# Fitting a nanobody to a MoaD/ThiS family protein

A phenylalanine sits in a loop of this target, on a surface it shares with tyrosines, arginines and lysines. The target is a MoaD/ThiS family protein from a Spirochaetota bacterium, possibly one domain of it, and the binder is a 121-residue nanobody. Every structure and effect described here comes from a structural model and, however plausible, is unconfirmed by experiment.

Target: MFKKKEIEIKVKLYSGLHKDASIDRYNPDEGYILKIPKGSRVRYVVKQLGLPDIYSLAYFCNGQRIGIFTKLREGDELSCFRPSGGG

Starting nanobody: QVQLVESGGGLVQAGDSLRLSCAASGLNSNIRVMGWFRQAPGREREFVASINLRSDYTYGTDSVKGRFAISRDNAKNTMYLQMNSLKPEDTAVYYCAADSILSTDDSDIYWGQGTQVTVSS

Predicted starting complex, target first:
């Protein structure tokens, strides 16, 4: 019955993704601070934000390429990019 | 309901190849990606590779890039992990996973029971 332990992460949205996200205000310099359950993966965050095409986006954590299944940790910075659209 | 059954694990020598299979049943259109994870003793379960079920786009972690290839046979609802140039550090229980677009909770990832891969030097 107790809520799960939470961690805090920062989300940065690039490639215009902030316009698609389910958030009212986004500062590209500060990112969006989010509290999520400990053990959450990228999929949890990006689904909550309502981002389009989440299975095709590029994800990075602290400068390293990661996938939608990667587990996030306290203090992580998750960066989300739309893949290059230039054909 | 979604059920995932892994097979193909075993004991092999360093440098050998092995192909894992994940037989899936109960898949529906909301299942968008499948993947492989692995867990070595005393370590957390880590992501290995995934395949998008709509586009066939694949992604694998740097540690297995160029050695492991994920693929699938849509007619058989089976996903594969071809593991080449195996190393002792690839020793782990390998799990098949599936993700639904409808689920947001990480506890809602569908998991198989796992298949053991042991690579001896």

Residues are numbered sequentially along each chain, without an antibody numbering scheme. All mutations are in the binder, and each mutant is compared with the best design so far, called the reference.

## Glutamine in place of Tyr59, arginine in place of Ser100

The starting nanobody has no settled position on the target, so its contacts are unknown. What comes of removing a CDR2 ring and adding a positive charge to CDR3?

Predicted binding is weaker. The mutant also fails to settle, leaving no contacts to explain why.

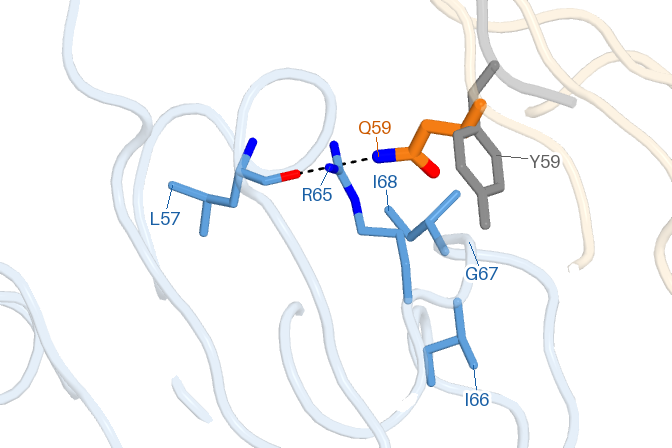
Glutamine in place of Tyr59 near target Arg65, Ile66 and Gly67, with the old side chain gray, the new one orange and target residues blue. Here and below, any dashes link polar atoms that lie close in one sampled model; the text counts only contacts that most of the models share.

## Tryptophan in place of both Val33 and Ser50

Large rings can fill gaps or crowd their neighbors. How does the nanobody fare with one in CDR1 and another in CDR2?

The modelled interaction gets weaker. No reliable pose emerges, so crowding is only a guess.

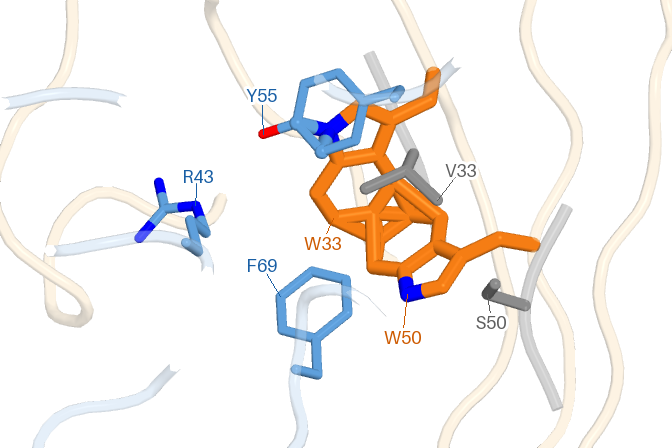
Tryptophans in place of Val33 and Ser50, with target Arg43, Tyr55 and Phe69.

## Methionine in place of Asp99, glutamate in place of Asp105

What happens when CDR3 loses one acid and has another lengthened?

Predicted binding is weaker, and the placement stays uncertain. Losing a negative charge may be costly against a surface rich in basic residues.

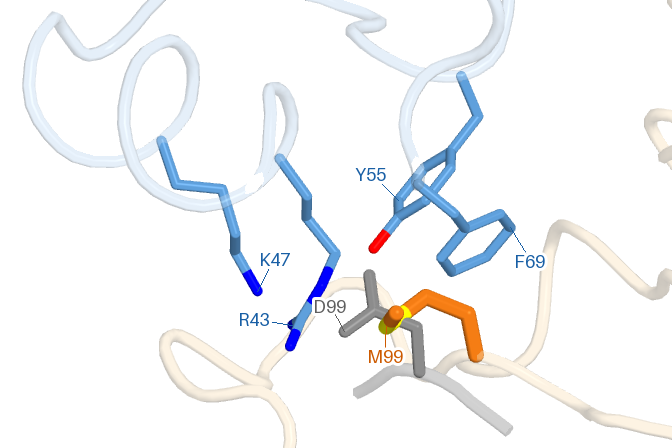
Methionine in place of Asp99, with target Arg43, Lys47, Tyr55 and Phe69.

## Glycine in place of Thr104, proline in place of Ile109

Glycine frees a backbone and proline restricts it. What do they do together in CDR3?

Predicted binding is about the same. There is still no dependable pose, and the starting design remains the reference.

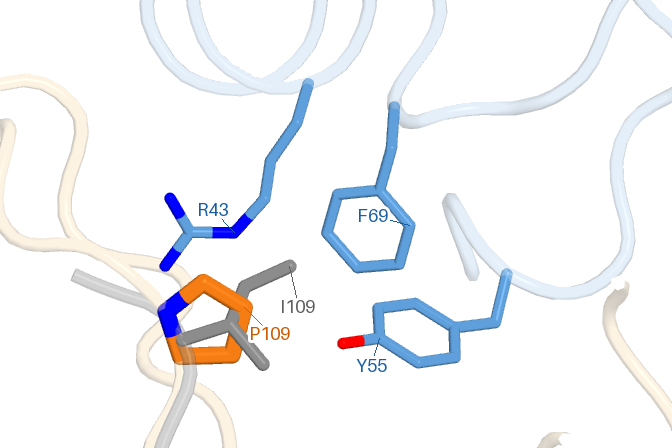
Proline in place of Ile109, with target Arg43, Tyr55 and Phe69 and the old binder laid onto the new pose.

## Valine in place of Arg32, methionine in place of Ser50, asparagine in place of Tyr59

What follows when CDR1 loses a charge while CDR2 gains a hydrophobic chain and loses a ring?

The modelled interaction gets weaker. Without a trustworthy pose, the cause cannot be traced.

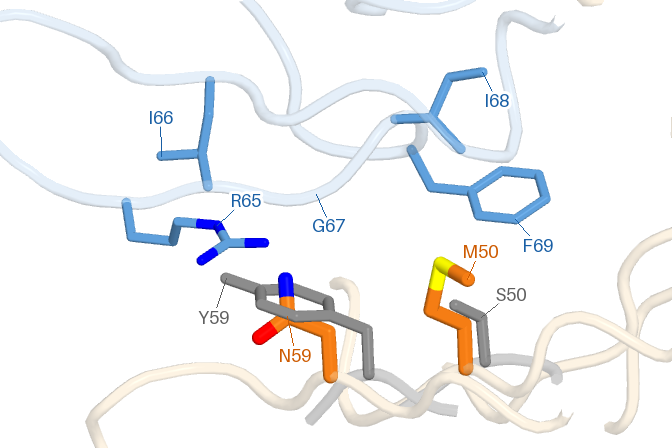
Asparagine in place of Tyr59 and methionine in place of Ser50, with target Arg65 through Phe69.

## Leucine in place of Asp99, arginine in place of Asp106

How does the target respond when two CDR3 acids give way to a hydrophobic residue and a base?

Predicted binding is weaker, again with no clear placement. A more positive loop plausibly suits this basic surface poorly.

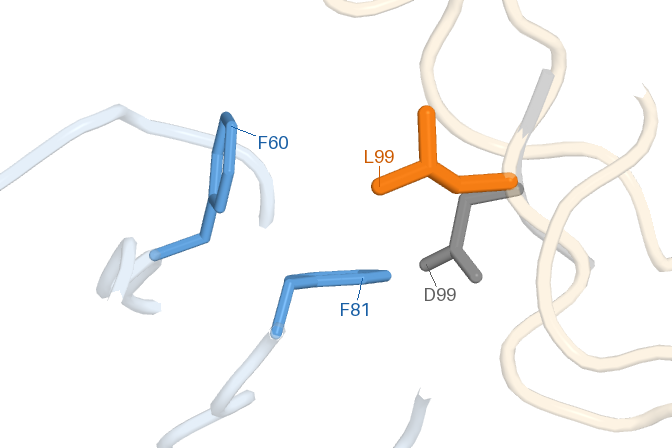
Leucine in place of Asp99, with target Phe60 and Phe81 and the old binder laid onto the new pose.

## Arginine in place of Tyr57, proline in place of Ile101

Neither old residue has known contacts. What is the effect of a positive charge in CDR2 and a stiffer CDR3?

Predicted binding is stronger, and this mutant becomes the reference. A convincing pose appears, with Arg57 lying against target Arg65 despite their like charges, and Pro101 grazing target Lys47 and Tyr55. These contacts hardly explain the gain, though proline may hold CDR3 in a useful shape.

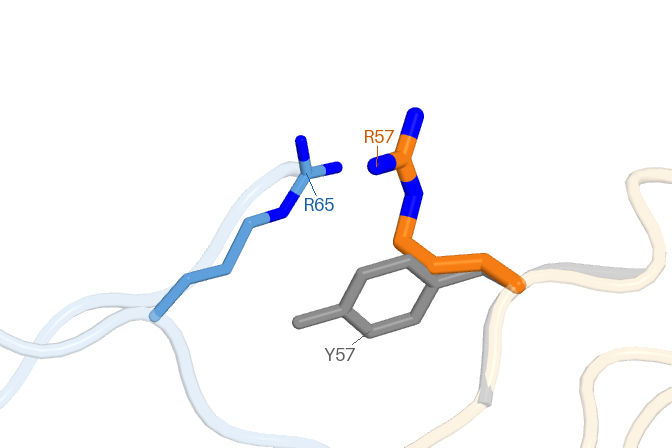
Arginine in place of Tyr57, with target Arg65 and the old binder laid onto the new pose.

## Aspartate in place of Arg57, glutamine in place of Asp99

Arg57 lies beside target Arg65. Asp99 forms salt bridges with target Arg43 and Lys47, hydrogen-bonds to Tyr55, and rests against Tyr55, Ile68 and Phe69. What if the negative charge moves from position 99 to 57?

Predicted binding is much weaker, and the pose becomes unreliable. Neutral glutamine cannot form salt bridges, which probably outweighs any attraction between Asp57 and target Arg65.

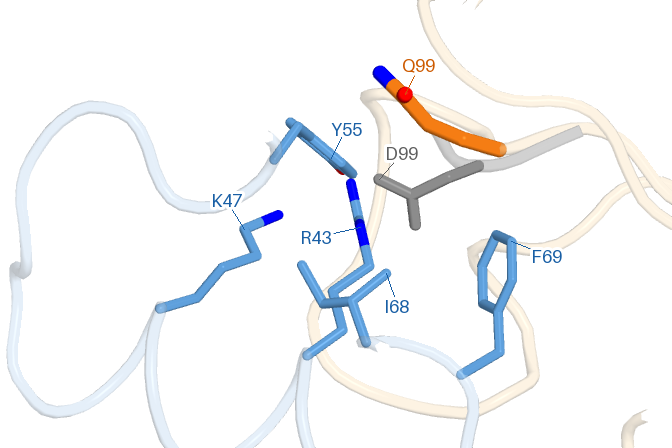
Glutamine in place of Asp99, with target Arg43, Lys47, Tyr55, Ile68 and Phe69.

## Lysine in place of Arg32, serine in place of Arg57

Arg32 leans on target Tyr55, and Arg57 on target Arg65. How do a different base and a small neutral residue compare?

The modelled interaction gets weaker, with no firm pose. Both mutations remove a flat guanidinium group that can stack against a neighbor, so lost packing at either position could be responsible.

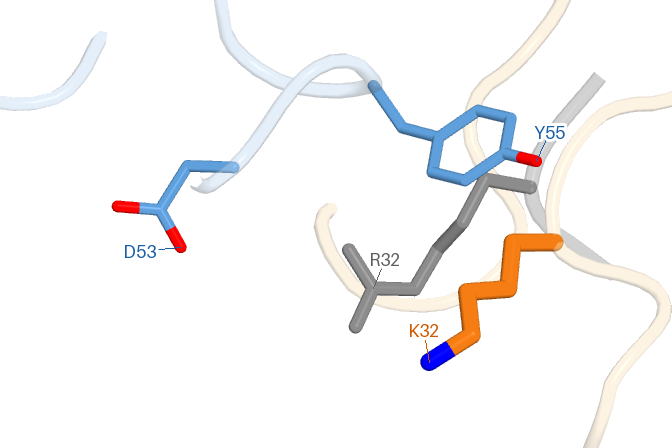
Lysine in place of Arg32, with target Asp53 and Tyr55.

## Alanine in place of Asn30, serine in place of Gly35, leucine in place of Asp99

Asn30 just brushes target Tyr55, and Gly35 target Phe69. Asp99 pairs with target Arg43 and Lys47 beside those rings. How does a hydrophobic residue fare there, alongside two small CDR1 changes?

Predicted binding is far weaker, and the nanobody loses its defined position. Leucine resembles aspartate in shape but lacks its charge, making the missing salt bridges the likeliest cause, although the CDR1 mutations may contribute.

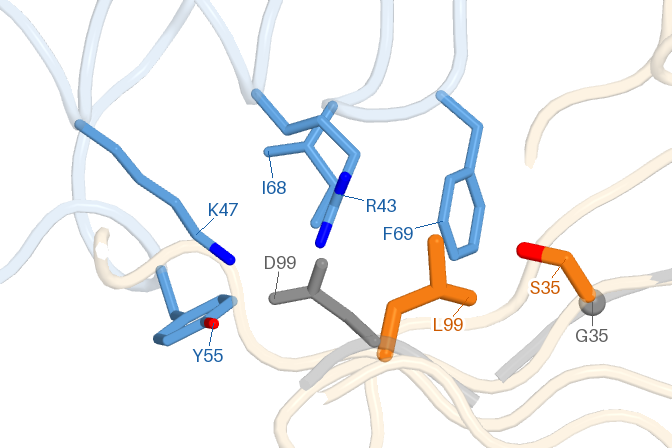
Leucine in place of Asp99 and serine in place of Gly35, laid onto the earlier pose with target Arg43, Lys47, Tyr55 and Phe69.

## Proline in place of both Thr104 and Ile109

Thr104 touches target Tyr44 and Lys47, while Ile109 touches target Arg43 and Phe69. What does further stiffening of CDR3 do?

The modelled interaction gets weaker, and the pose is uncertain. One proline, or the combination, may force an unsuitable bend.

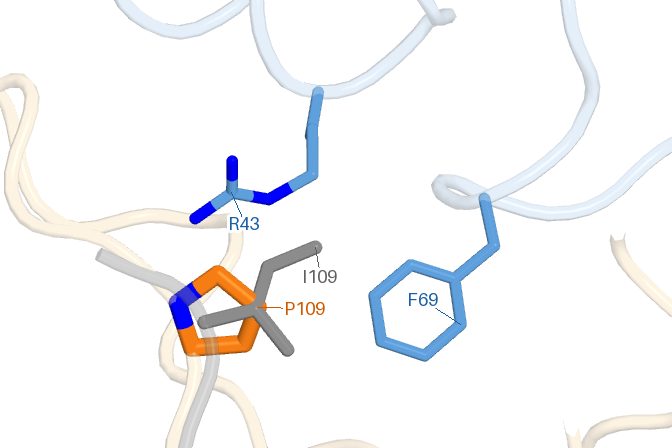
Proline in place of Ile109, laid onto the earlier pose with target Arg43 and Phe69.

## Tyrosine in place of Arg57, glutamate in place of Asp105

Arg57 contacts target Arg65, and Asp105 has a backbone hydrogen bond with target Arg43. What changes with the original tyrosine back and a longer acid?

Predicted binding is essentially unchanged, so the reference stands. Both contacts survive, although Asp99 slips off target Ile68. Position 57 seems to accept either long, flat-ended side chain, which suggests, without isolating it, that Pro101 drove the earlier gain.

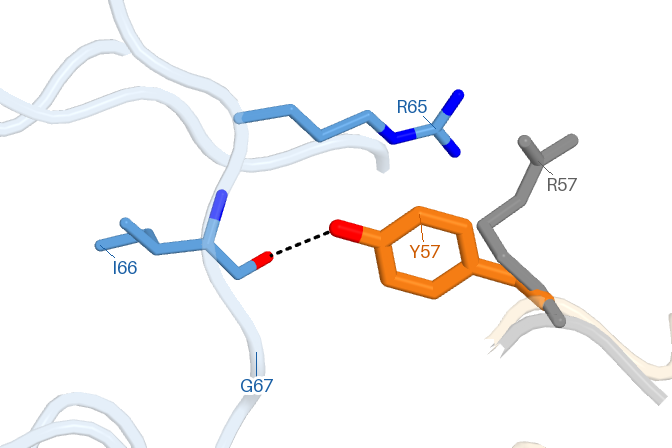
Tyrosine in place of Arg57, with target Arg65, Ile66 and Gly67.

## Glycine in place of Thr104, proline in place of Asp105, glutamate in place of Ser107

Thr104 meets target Tyr44 and Lys47, Asp105 has its backbone bond to target Arg43, and Ser107 has no lasting contact. How does this remodelled stretch fare?

Predicted binding is much stronger, and all three mutations enter the reference. Pro105 nestles against target Tyr44, Lys47 and Gln48. Gly104 and Glu107 form backbone hydrogen bonds with target Arg43, which Asp99 now packs against too. Glycine may permit a turn that presents the proline ring to the target helix, while glutamate preserves the loop's charge. The credit belongs to the set.

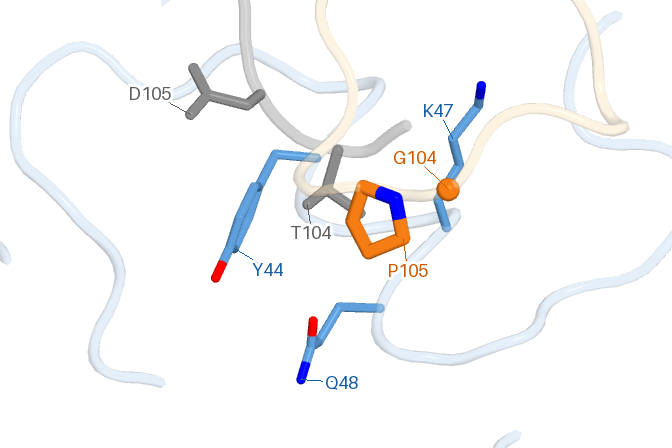
Glycine in place of Thr104 and proline in place of Asp105, with target Tyr44, Lys47 and Gln48 and the old binder laid onto the new pose.

## Threonine in place of Asn28, lysine in place of Ser103

Asn28 makes no steady contact, and Ser103 has a backbone hydrogen bond with target Lys47. What follows from a small CDR1 change and a lysine beside that lysine?

The modelled interaction gets stronger, and both mutations are kept. Lys103 retains the backbone bond and Thr28 stays clear of the target, so the contacts leave the gain unexplained.

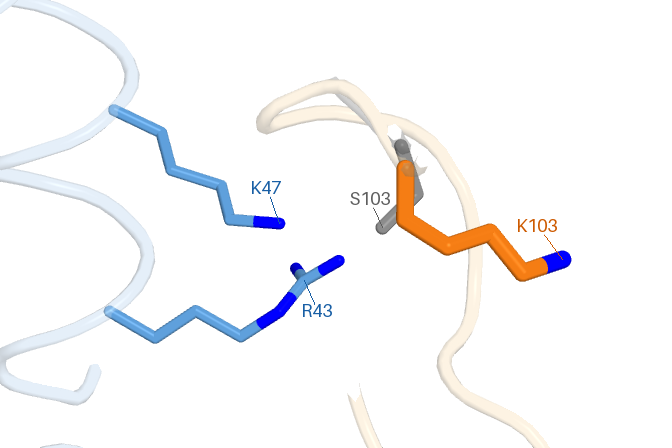
Lysine in place of Ser103, with target Arg43 and Lys47.

## Tyrosine in place of Val33, glutamate in place of Asp99

Val33 fits against target Tyr55, Ile68 and Phe69, and Asp99 bridges target Arg43 and Lys47. What happens when both grow but the charge is preserved?

Predicted binding is far weaker, and no stable placement remains. This region is probably too tight for the ring, the longer acid, or both.

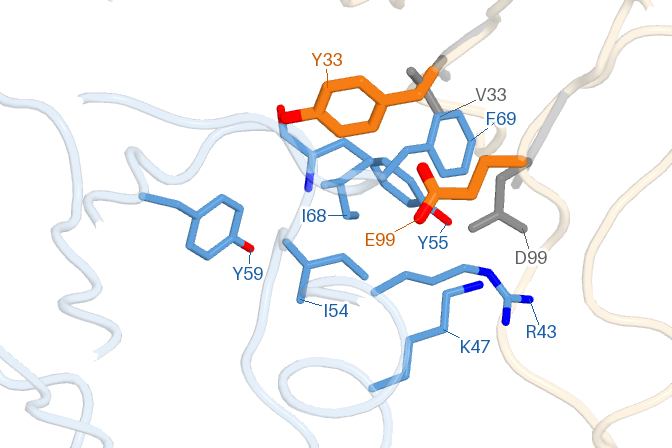
Glutamate in place of Asp99 and tyrosine in place of Val33, laid onto the earlier pose with target Arg43, Lys47, Tyr55, Ile68 and Phe69.

## Arginine in place of both Asp99 and Glu107

Asp99 holds its two salt bridges, and Glu107 has a backbone bond with target Arg43. What does reversing both charges do?

The modelled interaction gets much weaker, and the pose is lost. Target Arg43 and Lys47 would likely repel the new arginines.

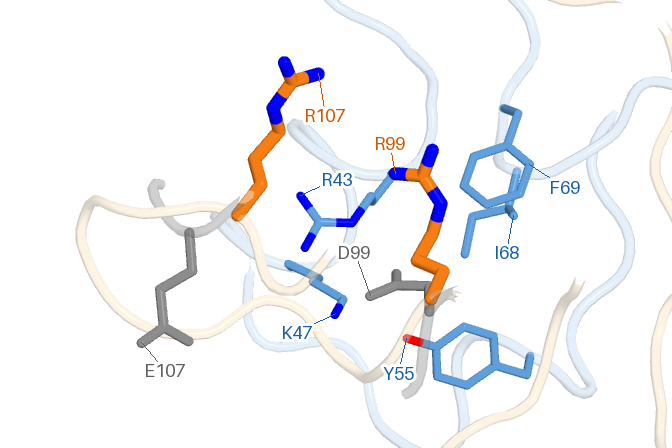
Arginines in place of Asp99 and Glu107, laid onto the earlier pose with target Arg43, Lys47, Tyr55 and Phe69.

## Valine in place of Leu53, proline in place of Ile109

Leu53 in CDR2 has no persistent contact, while Ile109 lies against target Arg43 and Phe69. How do two more compact residues compare?

Predicted binding is stronger, giving a new reference. Val53 stays off the target, and Pro109 keeps both contacts. Ala97 now reaches target Phe69 and Asp99 reaches Ile68, though Gly104 and Pro105 lose backbone bonds with target Arg43. The loop may sit more snugly around the phenylalanine. Pro109 brings no gain in two earlier mutants, so its value seems to depend on the other residues present.

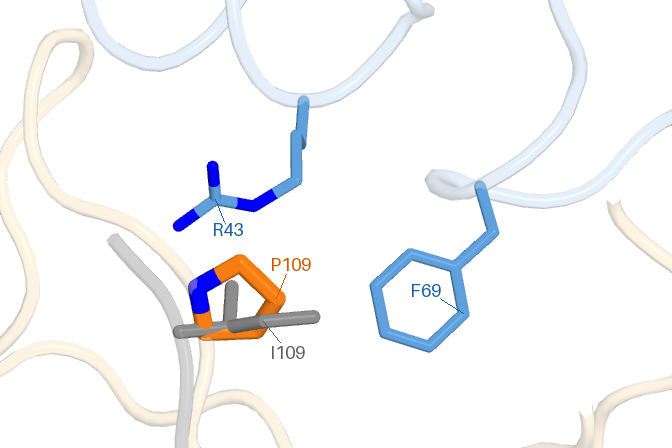
Proline in place of Ile109, with target Arg43 and Phe69.

## Glutamate in place of Tyr59, aspartate in place of Lys103, threonine in place of Pro105

Tyr59 spans target Arg65, Ile66 and Gly67. Lys103 has its backbone bond with target Lys47, and Pro105 contacts Tyr44, Lys47 and Gln48. How does trading two rings and a base for two acids and a threonine turn out?

Predicted binding is much weaker, with no credible pose. Added negative charge apparently cannot compensate for disturbing two packing surfaces.

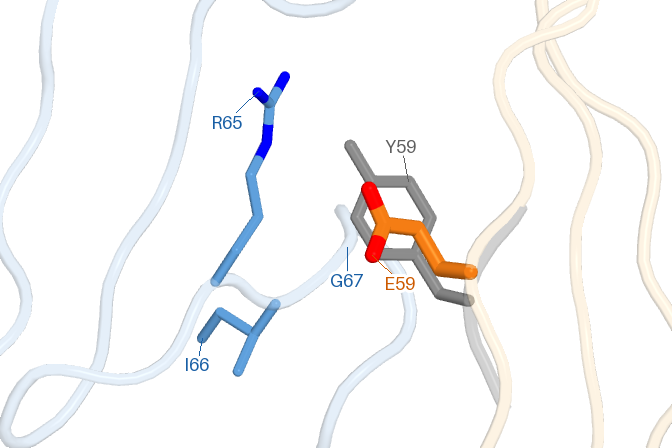
Glutamate in place of Tyr59, with target Arg65, Ile66 and Gly67.

## Aspartate in place of Tyr59, alanine in place of Asp108

Tyr59 covers target Arg65 through Gly67, while Asp108 only skims target Arg43. What results from moving an acid from CDR3 to CDR2?

The modelled interaction gets weaker. Asp59 touches target Gly67 and hydrogen-bonds to its backbone but misses Arg65 and Ile66, while Ala108 still skims Arg43. Ala97 and Pro109 lose target Phe69, and Asp99 loses Ile68. The tyrosine's broad surface probably helps seat the whole nanobody.

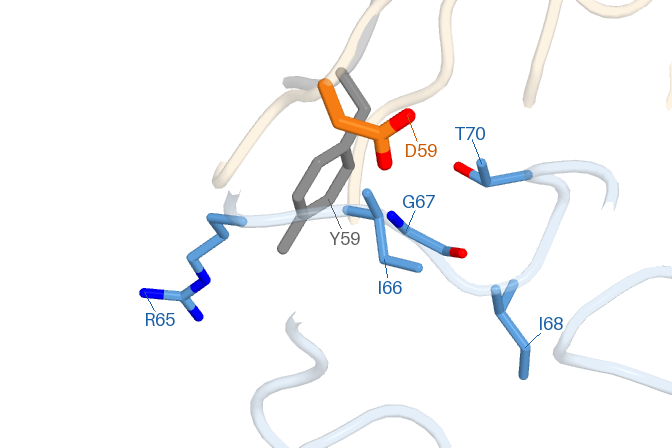
Aspartate in place of Tyr59, with target Arg65, Ile66, Gly67 and Thr70.

## What this target wants from a binder

The best design is the reference carrying Thr28, Val53, Arg57, Pro101, Lys103, Gly104, Pro105, Glu107 and Pro109. Its predicted binding is far stronger than the starting nanobody's, and its interface is modelled with confidence.

Final nanobody: QVQLVESGGGLVQAGDSLRLSCAASGLTSNIRVMGWFRQAPGREREFVASINVRSDRTYGTDSVKGRFAISRDNAKNTMYLQMNSLKPEDTAVYYCAADSPLKGPDEDPYWGQGTQVTVSS

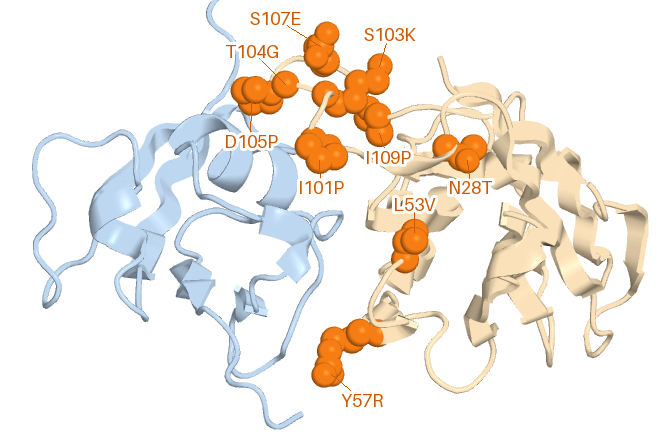
The final complex, with the target pale blue, the binder pale orange and side chains that differ from the start as orange spheres.

The predictions favor enclosing target Phe69 with compact binder residues (Val33, Ser50, Ala97 and Pro109) and the framework rings Phe37 and Phe47. They also favor a short acid at binder position 99, paired with target Arg43 and Lys47 and hydrogen-bonded to Tyr55. Every mutant replacing Asp99 has weaker predicted binding, although each carries other mutations too.

Around this center, the preferred binder has Arg32 and Pro101 against target Tyr55, a glycine and proline at 104 and 105 by the Tyr44 helix, and backbone bonds from CDR3 to target Arg43, Lys47 and Tyr55. Along the target's Arg65 loop, it has tyrosine at 59 and arginine or tyrosine at 57.

The predictions argue against bulky rings at 33 or 50, neutral, longer or positive residues at 99, and trading Tyr59 for a smaller polar residue. Even on this basic surface, an added acid appears to be a poor exchange for good packing.